The target, a YdhG-like domain-containing protein from Blastococcus: MSGPEPFPDEAVRGYVDALTPDGRALFDRFSALVLAEHPEATMTWAYAMPTFVVGERRLHVGVWKHGLSLYGWDADRSGGFCDRYPTLCGDRGTLKLPHREMARIPDEHLRDLVRATFAA

The starting binder, an antibody Fv: VH: QVQLQESGPGLVKPSETLSLTCTVSGYSISDFGLWGWIRQPPGKGLEWIGSIYDDENANYNPSLKTRVTISVDTSKNQFSLKLSSVTAADTAVYYCAREDPYKVGGQWGLHHAFDIWGQGTMVTVSS VL: QSALTQPPSASGSPGQSVTISCTGTSSDVRLLDYVSWYQQHPGKAPKLMIYEVSKRPSGVPDRFSGSKSGNTASLTVSGLQAEDEADYYCSSVAYPYMIVFGGGTKLTVL

The site includes loop residues such as D9, Y47, D74 and R92, and strand residues such as W45, R57, W64, Y71 and K96. H: and L: mark the binder's heavy and light chains, each numbered sequentially, and unprefixed residues are the target's. All structures and binding changes here are computed, and none is confirmed by measurement. Each variant is built on the running best and compared with it.

Q: H:D31, in CDR-H1, sits near the like-charged D91. Would skipping H:D31N mean missing a better binder?

A: No, predicted binding is about the same, and the starting design stays. Asparagine rests against D91, but removing the charge apparently gains little.

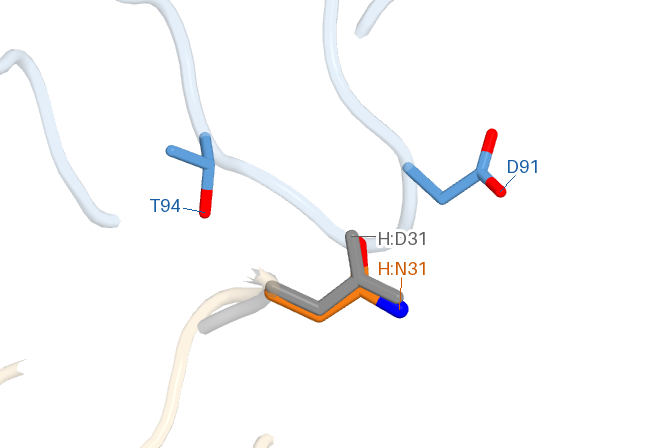
H:D31N near D91 and T94, with the old side chain gray, the new one orange and target residues blue. Here and below, any dashes link polar atoms that lie close in one sampled model; the description keeps to bonds found in a majority of the models.

Q: H:V104, in CDR-H3, has no steady target contact. Does the binder do better with H:V104E?

A: Yes, it is predicted to bind better and becomes the running best. Glutamate makes no steady contact either, while packing against R92 passes from H:F32 to H:D31. The contacts do not explain the gain.

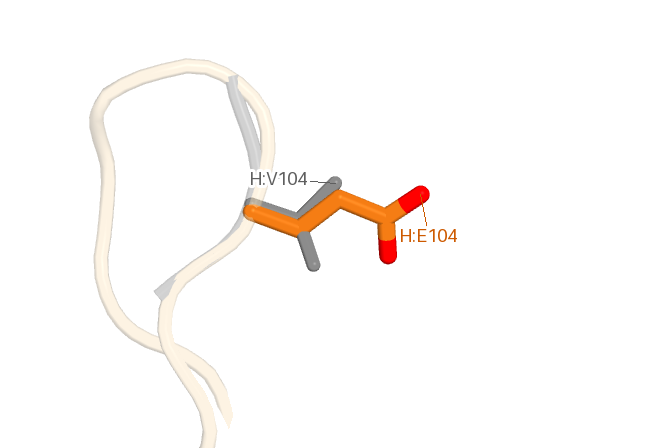
H:V104E, with no target residue close enough to draw.

Q: What's the verdict on H:N57Y/H:W108L/L:Y95M? H:N57 (CDR-H2) grazes Y15, A48 and M49. H:W108 (CDR-H3) lies against G72, R92 and G93. L:Y95 (CDR-L3) hydrogen-bonds to D9 and packs against A11 and W45.

A: Unfavorable, with far weaker predicted binding. The pose shifts: H:Y57 reaches Y15, V63 and W64, H:L108 moves to R57 and R58, and L:M95 meets F7. Losing two aromatic anchors may be responsible, though the mutations are not separated here.

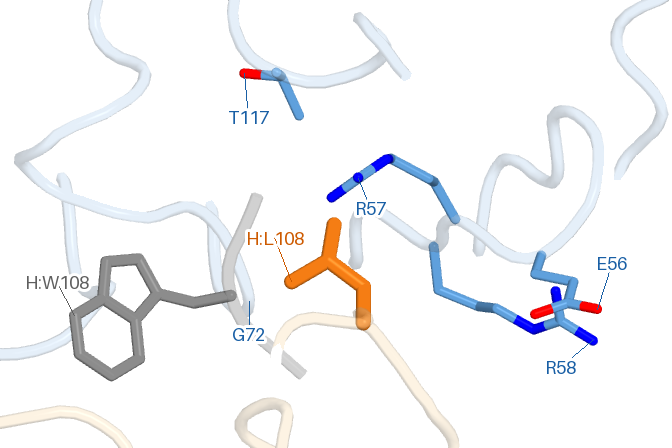
H:W108L with E56, R57, R58, G72 and T117, the old binder overlaid on the new pose.

Q: H:H112, in CDR-H3, packs against Y47. Which way does H:H112D shift affinity?

A: Downward; predicted affinity drops. Aspartate hardly reaches Y47, and a small carboxylate is probably a poorer partner for that ring than histidine.

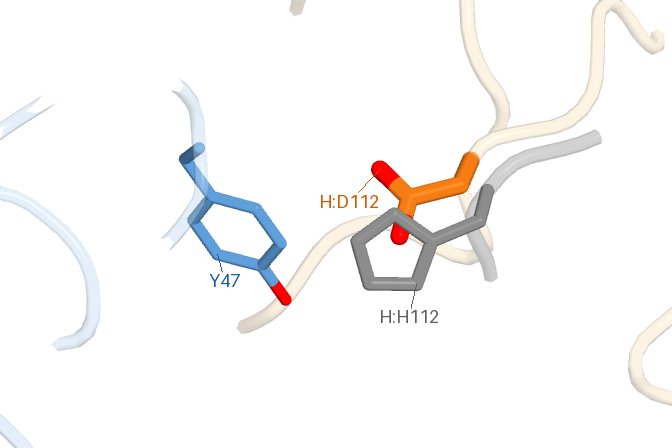
H:H112D beside Y47.

Q: H:F32, in CDR-H1, nestles against Y47, Y71 and G72, with a backbone bond to R92. Would H:F32N hurt binding?

A: Yes, it is predicted to hurt badly. No reliable pose emerges, which suggests that a small polar amide cannot replace the ring in this aromatic cluster.

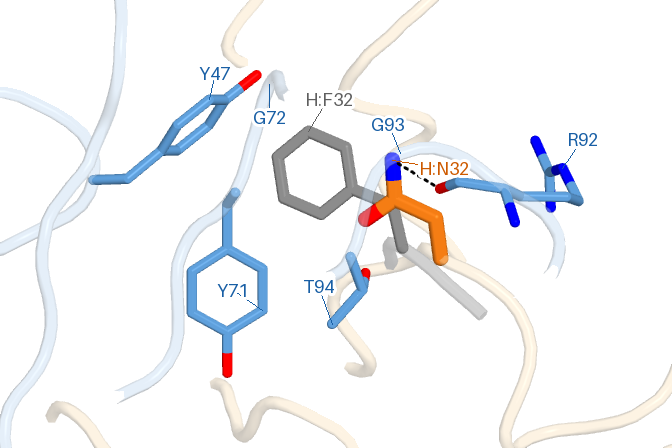
H:F32N among Y47, Y71, G72, R92, G93 and T94.

Q: H:Q107, in CDR-H3, hydrogen-bonds to the backbone of E56 and R58. Could H:Q107D cost the binder some grip?

A: Yes, the modelled grip loosens. Aspartate forms salt bridges with R57 and R77, but the bonds to the target's backbone go, as does the one from H:G106 to R57. Glutamine's longer, neutral amide seems to fit better, and unlike a carboxylate it can donate hydrogen bonds.

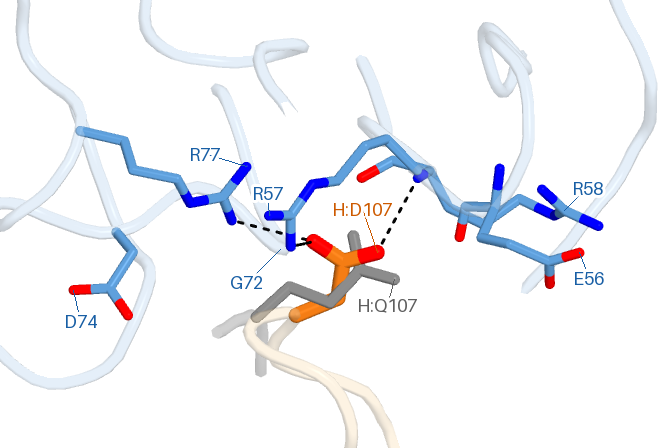
H:Q107D with E56, R57, R58, G72, D74 and R77.

Q: H:N57 only brushes Y15, A48 and M49. Would leaving out H:N57V mean missing a better binder?

A: No, predicted binding declines steeply. Valine gains contact with W64, so lost contacts offer little explanation. Asparagine may help shape CDR-H2.

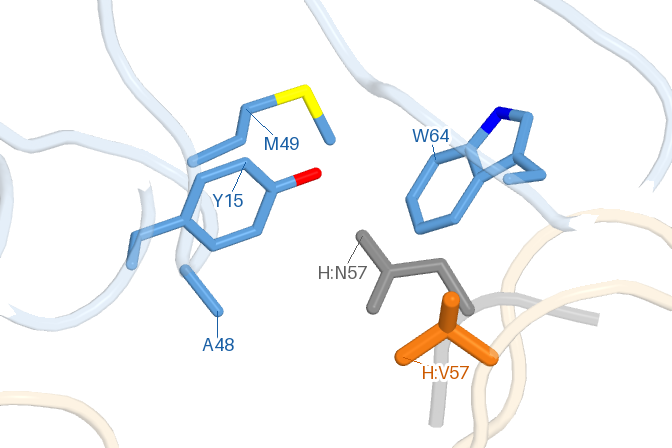
H:N57V with Y15, A48, M49 and W64.

Q: Is binding better with H:D55Q/H:Q107D/L:Y95N? H:D55 (CDR-H2) packs against W64 and hydrogen-bonds to S69 and Y71. H:Q107 holds the backbone of E56 and R58, and L:Y95 spans D9 to A11 and W45.

A: No, it is predicted to be far worse, and the model finds no dependable pose. H:Q107D is already unfavorable alone, and disturbing two more patches probably compounds the loss.

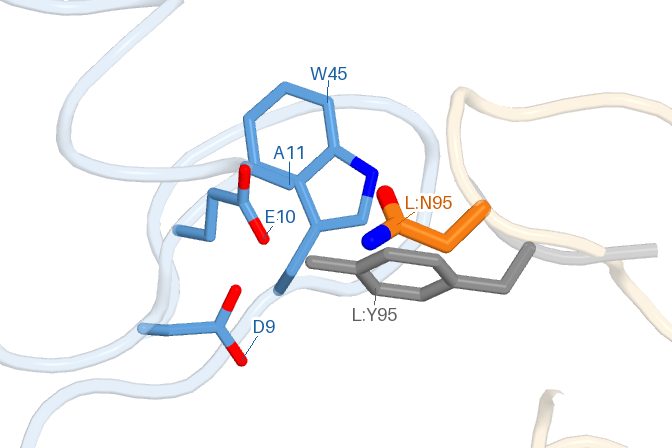
L:Y95N with D9, E10, A11 and W45.

Q: What's the verdict on L:Y95T alone, replacing the ring that bonds to D9 and lies against A11 and W45?

A: Unfavorable, with much weaker computed binding. Threonine holds no steady contact, and H:E56 loses W64. Threonine has a hydroxyl too, so tyrosine's reach and flat surface are likely what matter.

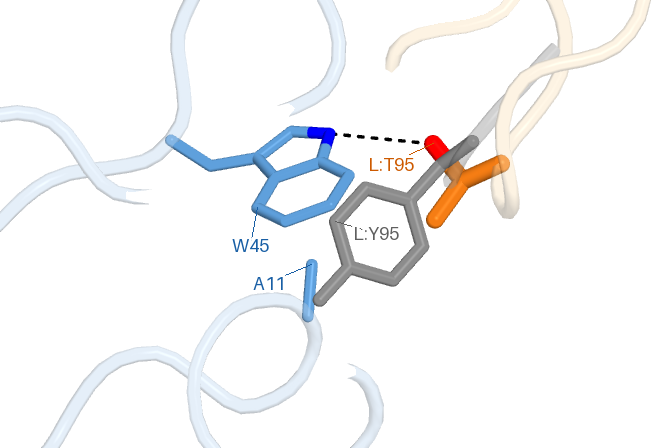
L:Y95T with A11 and W45, the old binder overlaid on the new pose.

Q: H:L110, in CDR-H3, packs against Y47 and bonds to it through the backbone. Where does H:L110M send affinity?

A: Downward, by prediction. Methionine keeps both interactions, so the contacts leave this unexplained. Branched, less flexible leucine may simply fit better.

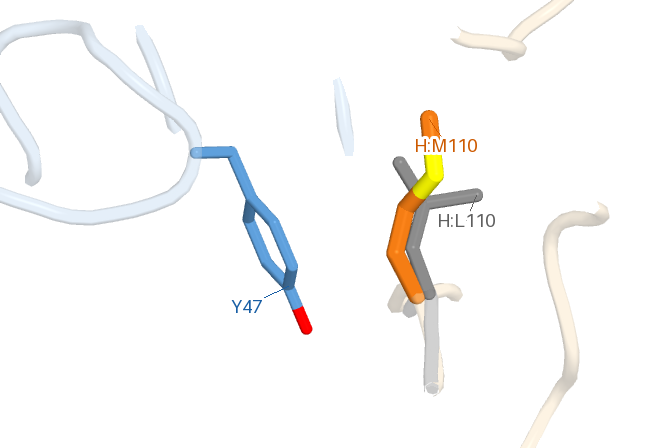
H:L110M beside Y47.

Q: H:G109, in CDR-H3, just skims Y47. Would H:G109Q hurt how the binder sticks?

A: Yes, it is predicted to hurt. Glutamine still only skims Y47. H:Q107 trades its bond to E56 for one to G72, and H:D54 loses its bond to Y71. The loop may need glycine's backbone freedom.

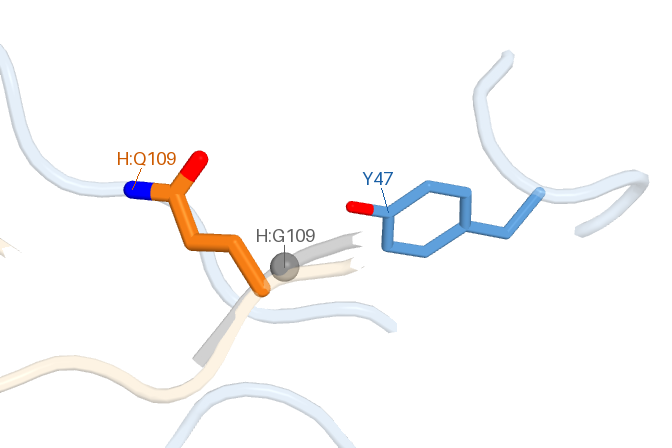
H:G109Q near Y47.

Q: Could H:S30D/H:W35Y/H:P101S loosen the grip? In CDR-H1, H:S30 grazes T94. Neither H:W35 (CDR-H1) nor H:P101 (CDR-H3) steadily touches the target.

A: No, the predicted grip tightens, and all three mutations join the running best. H:D30 forms a salt bridge with K96, H:Y35 and H:S101 brush R92, and H:Y27 and the H:S28 backbone gain hydrogen bonds to R92. A more polar setting for that arginine plausibly helps, but no single mutation can take the credit.

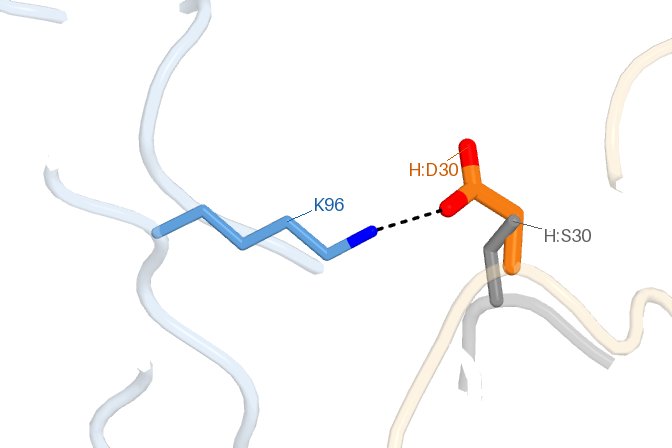
H:S30D beside K96.

Q: H:H112 still packs against Y47 in the new running best. Would passing over H:H112D here mean missing a better binder?

A: No, predicted binding falls sharply. Aspartate does touch Y47 this time, but the H:D30 salt bridge and the bonds from H:Y27 and H:S28 to R92 vanish, despite some new bonds to R92 and K96. Histidine may both suit Y47 and steady the surrounding loops.

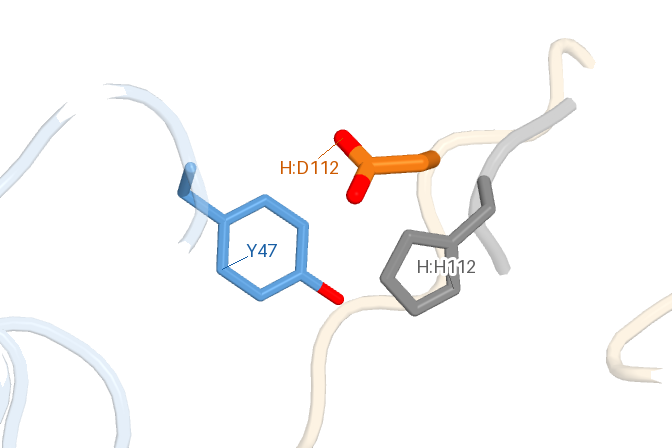
H:H112D next to Y47.

Q: Is binding better with H:S28D/H:Q107R/H:G109I? The H:S28 backbone (CDR-H1) bonds to R92, H:Q107 lies against R57 while bonding to E56 and R58, and H:G109 skims Y47.

A: No, it is modelled as far worse. H:D28 and H:I109 have no steady contacts, H:R107 puts a positive charge beside R57, and H:Y27 loses its bond to R92. Repulsion and a distorted loop could both contribute.

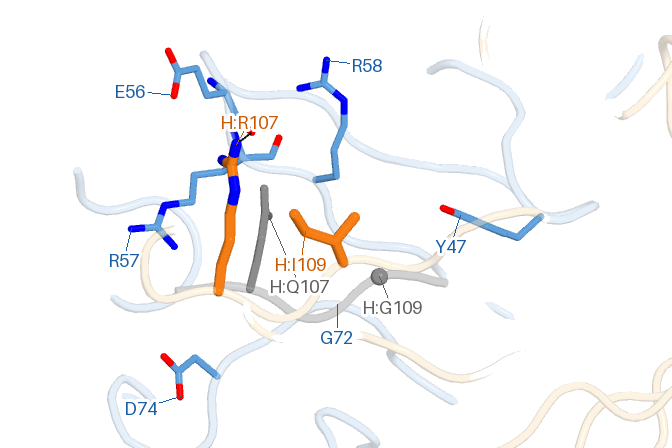
H:Q107R/H:G109I with Y47, E56, R57, R58, G72 and D74.

Q: What's the verdict on H:F32T/H:D55Q/H:W108L? H:F32 sits against Y47 and Y71, H:D55 bonds to S69 and Y71, and H:W108 covers G72, R92 and G93.

A: Unfavorable, with far weaker predicted binding. In a shifted pose, H:T32 only grazes R92 and T94, H:Q55 grazes K96, and H:L108 moves to W73 and D74. The combined loss of contacts around Y71 and G72 probably unseats the binder.

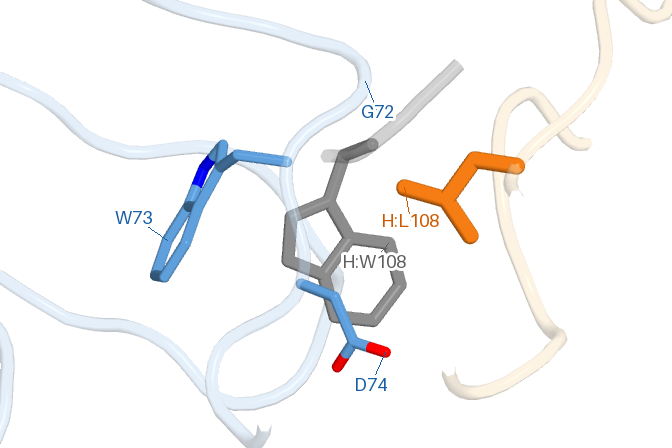
H:W108L with G72, W73 and D74, the old binder overlaid on the new pose.

Q: H:D31 now packs against G90 and R92 and hydrogen-bonds to D91, R92 and T94. Which way does H:D31G shift affinity?

A: Upward; predicted affinity rises, making this the running best. Glycine has just a backbone bond to R92, and the H:D30 salt bridge goes, but H:F32 packs against R92 again. Since asparagine changed little in the starting design, room or flexibility seems a likelier reason than charge removal alone.

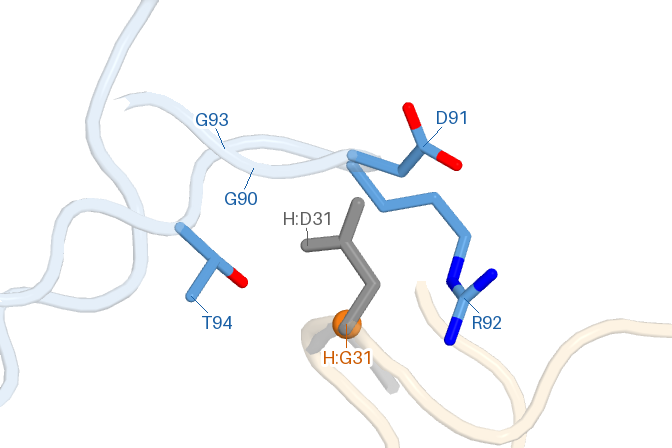
H:D31G with G90, D91, R92, G93 and T94.

Q: Would H:D30S/H:G31D/H:G109Y hurt binding? H:D30 lightly touches D91, R92 and K96, the H:G31 backbone bonds to R92, and H:G109 skims Y47.

A: Yes, it is predicted to hurt. H:S30 grazes T94, H:D31 sits near the like-charged D91, and H:Y109 only skims Y47. R92 gains bonds with H:D100 and H:S101 but loses those with H:S28, H:F32 and H:Y35. Giving up either glycine may contribute, as the single mutations at those positions suggest.

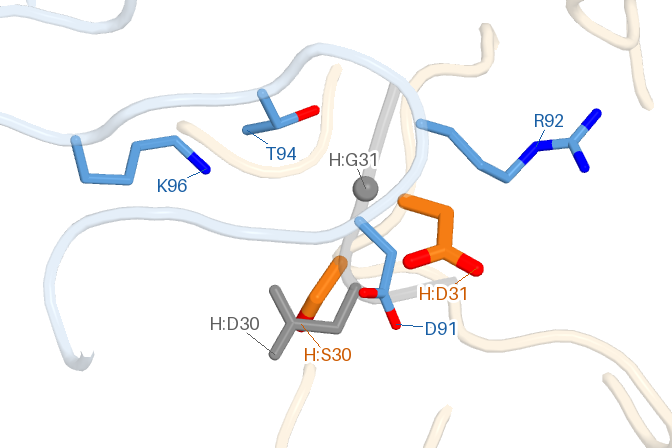
H:D30S/H:G31D with D91, R92, T94 and K96.

The best design overall carries H:S30D/H:D31G/H:W35Y/H:P101S/H:V104E and is predicted to bind far better than the start, with a confidently modelled interface.

Its sequence: VH: QVQLQESGPGLVKPSETLSLTCTVSGYSIDGFGLYGWIRQPPGKGLEWIGSIYDDENANYNPSLKTRVTISVDTSKNQFSLKLSSVTAADTAVYYCAREDSYKEGGQWGLHHAFDIWGQGTMVTVSS VL: QSALTQPPSASGSPGQSVTISCTGTSSDVRLLDYVSWYQQHPGKAPKLMIYEVSKRPSGVPDRFSGSKSGNTASLTVSGLQAEDEADYYCSSVAYPYMIVFGGGTKLTVL

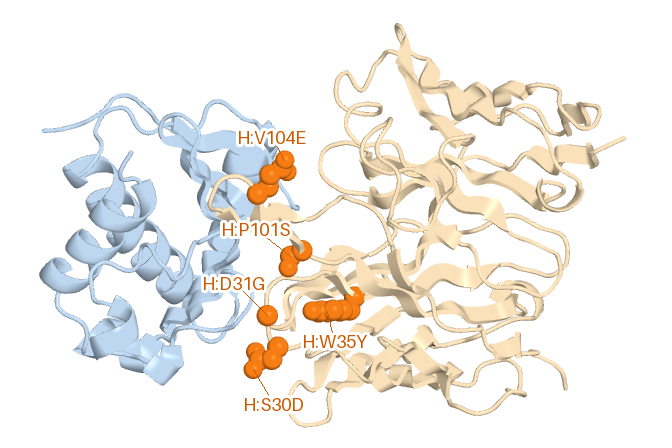
The final complex, with the target pale blue, the binder pale orange and side chains that differ from the start as orange spheres.

The predictions favor a binder that meets the target's aromatic residues with rings: H:F32 against Y47 and Y71, H:H112 against Y47, and L:Y95 against W45 and D9. They also favor leucine at H:110, asparagine at H:57, a neutral amide at H:107, glycine at H:31 and H:109, and, for unclear reasons, glutamate at H:104.

The best model surrounds R92 with hydrogen bonds from H:Y27, H:Y35, H:S101 and the CDR-H1 backbone. It pairs H:D54 with K96 and H:K103 with D74 and D76, though neither binder residue is varied here. H:W108 and H:D55 look worth keeping, but are changed only in combinations.

The predictions argue against shrinking the aromatic anchors, putting a charge at H:107 or aspartate at H:112, and adding bulk at H:109. An extra salt bridge or contact does not by itself mean stronger predicted binding.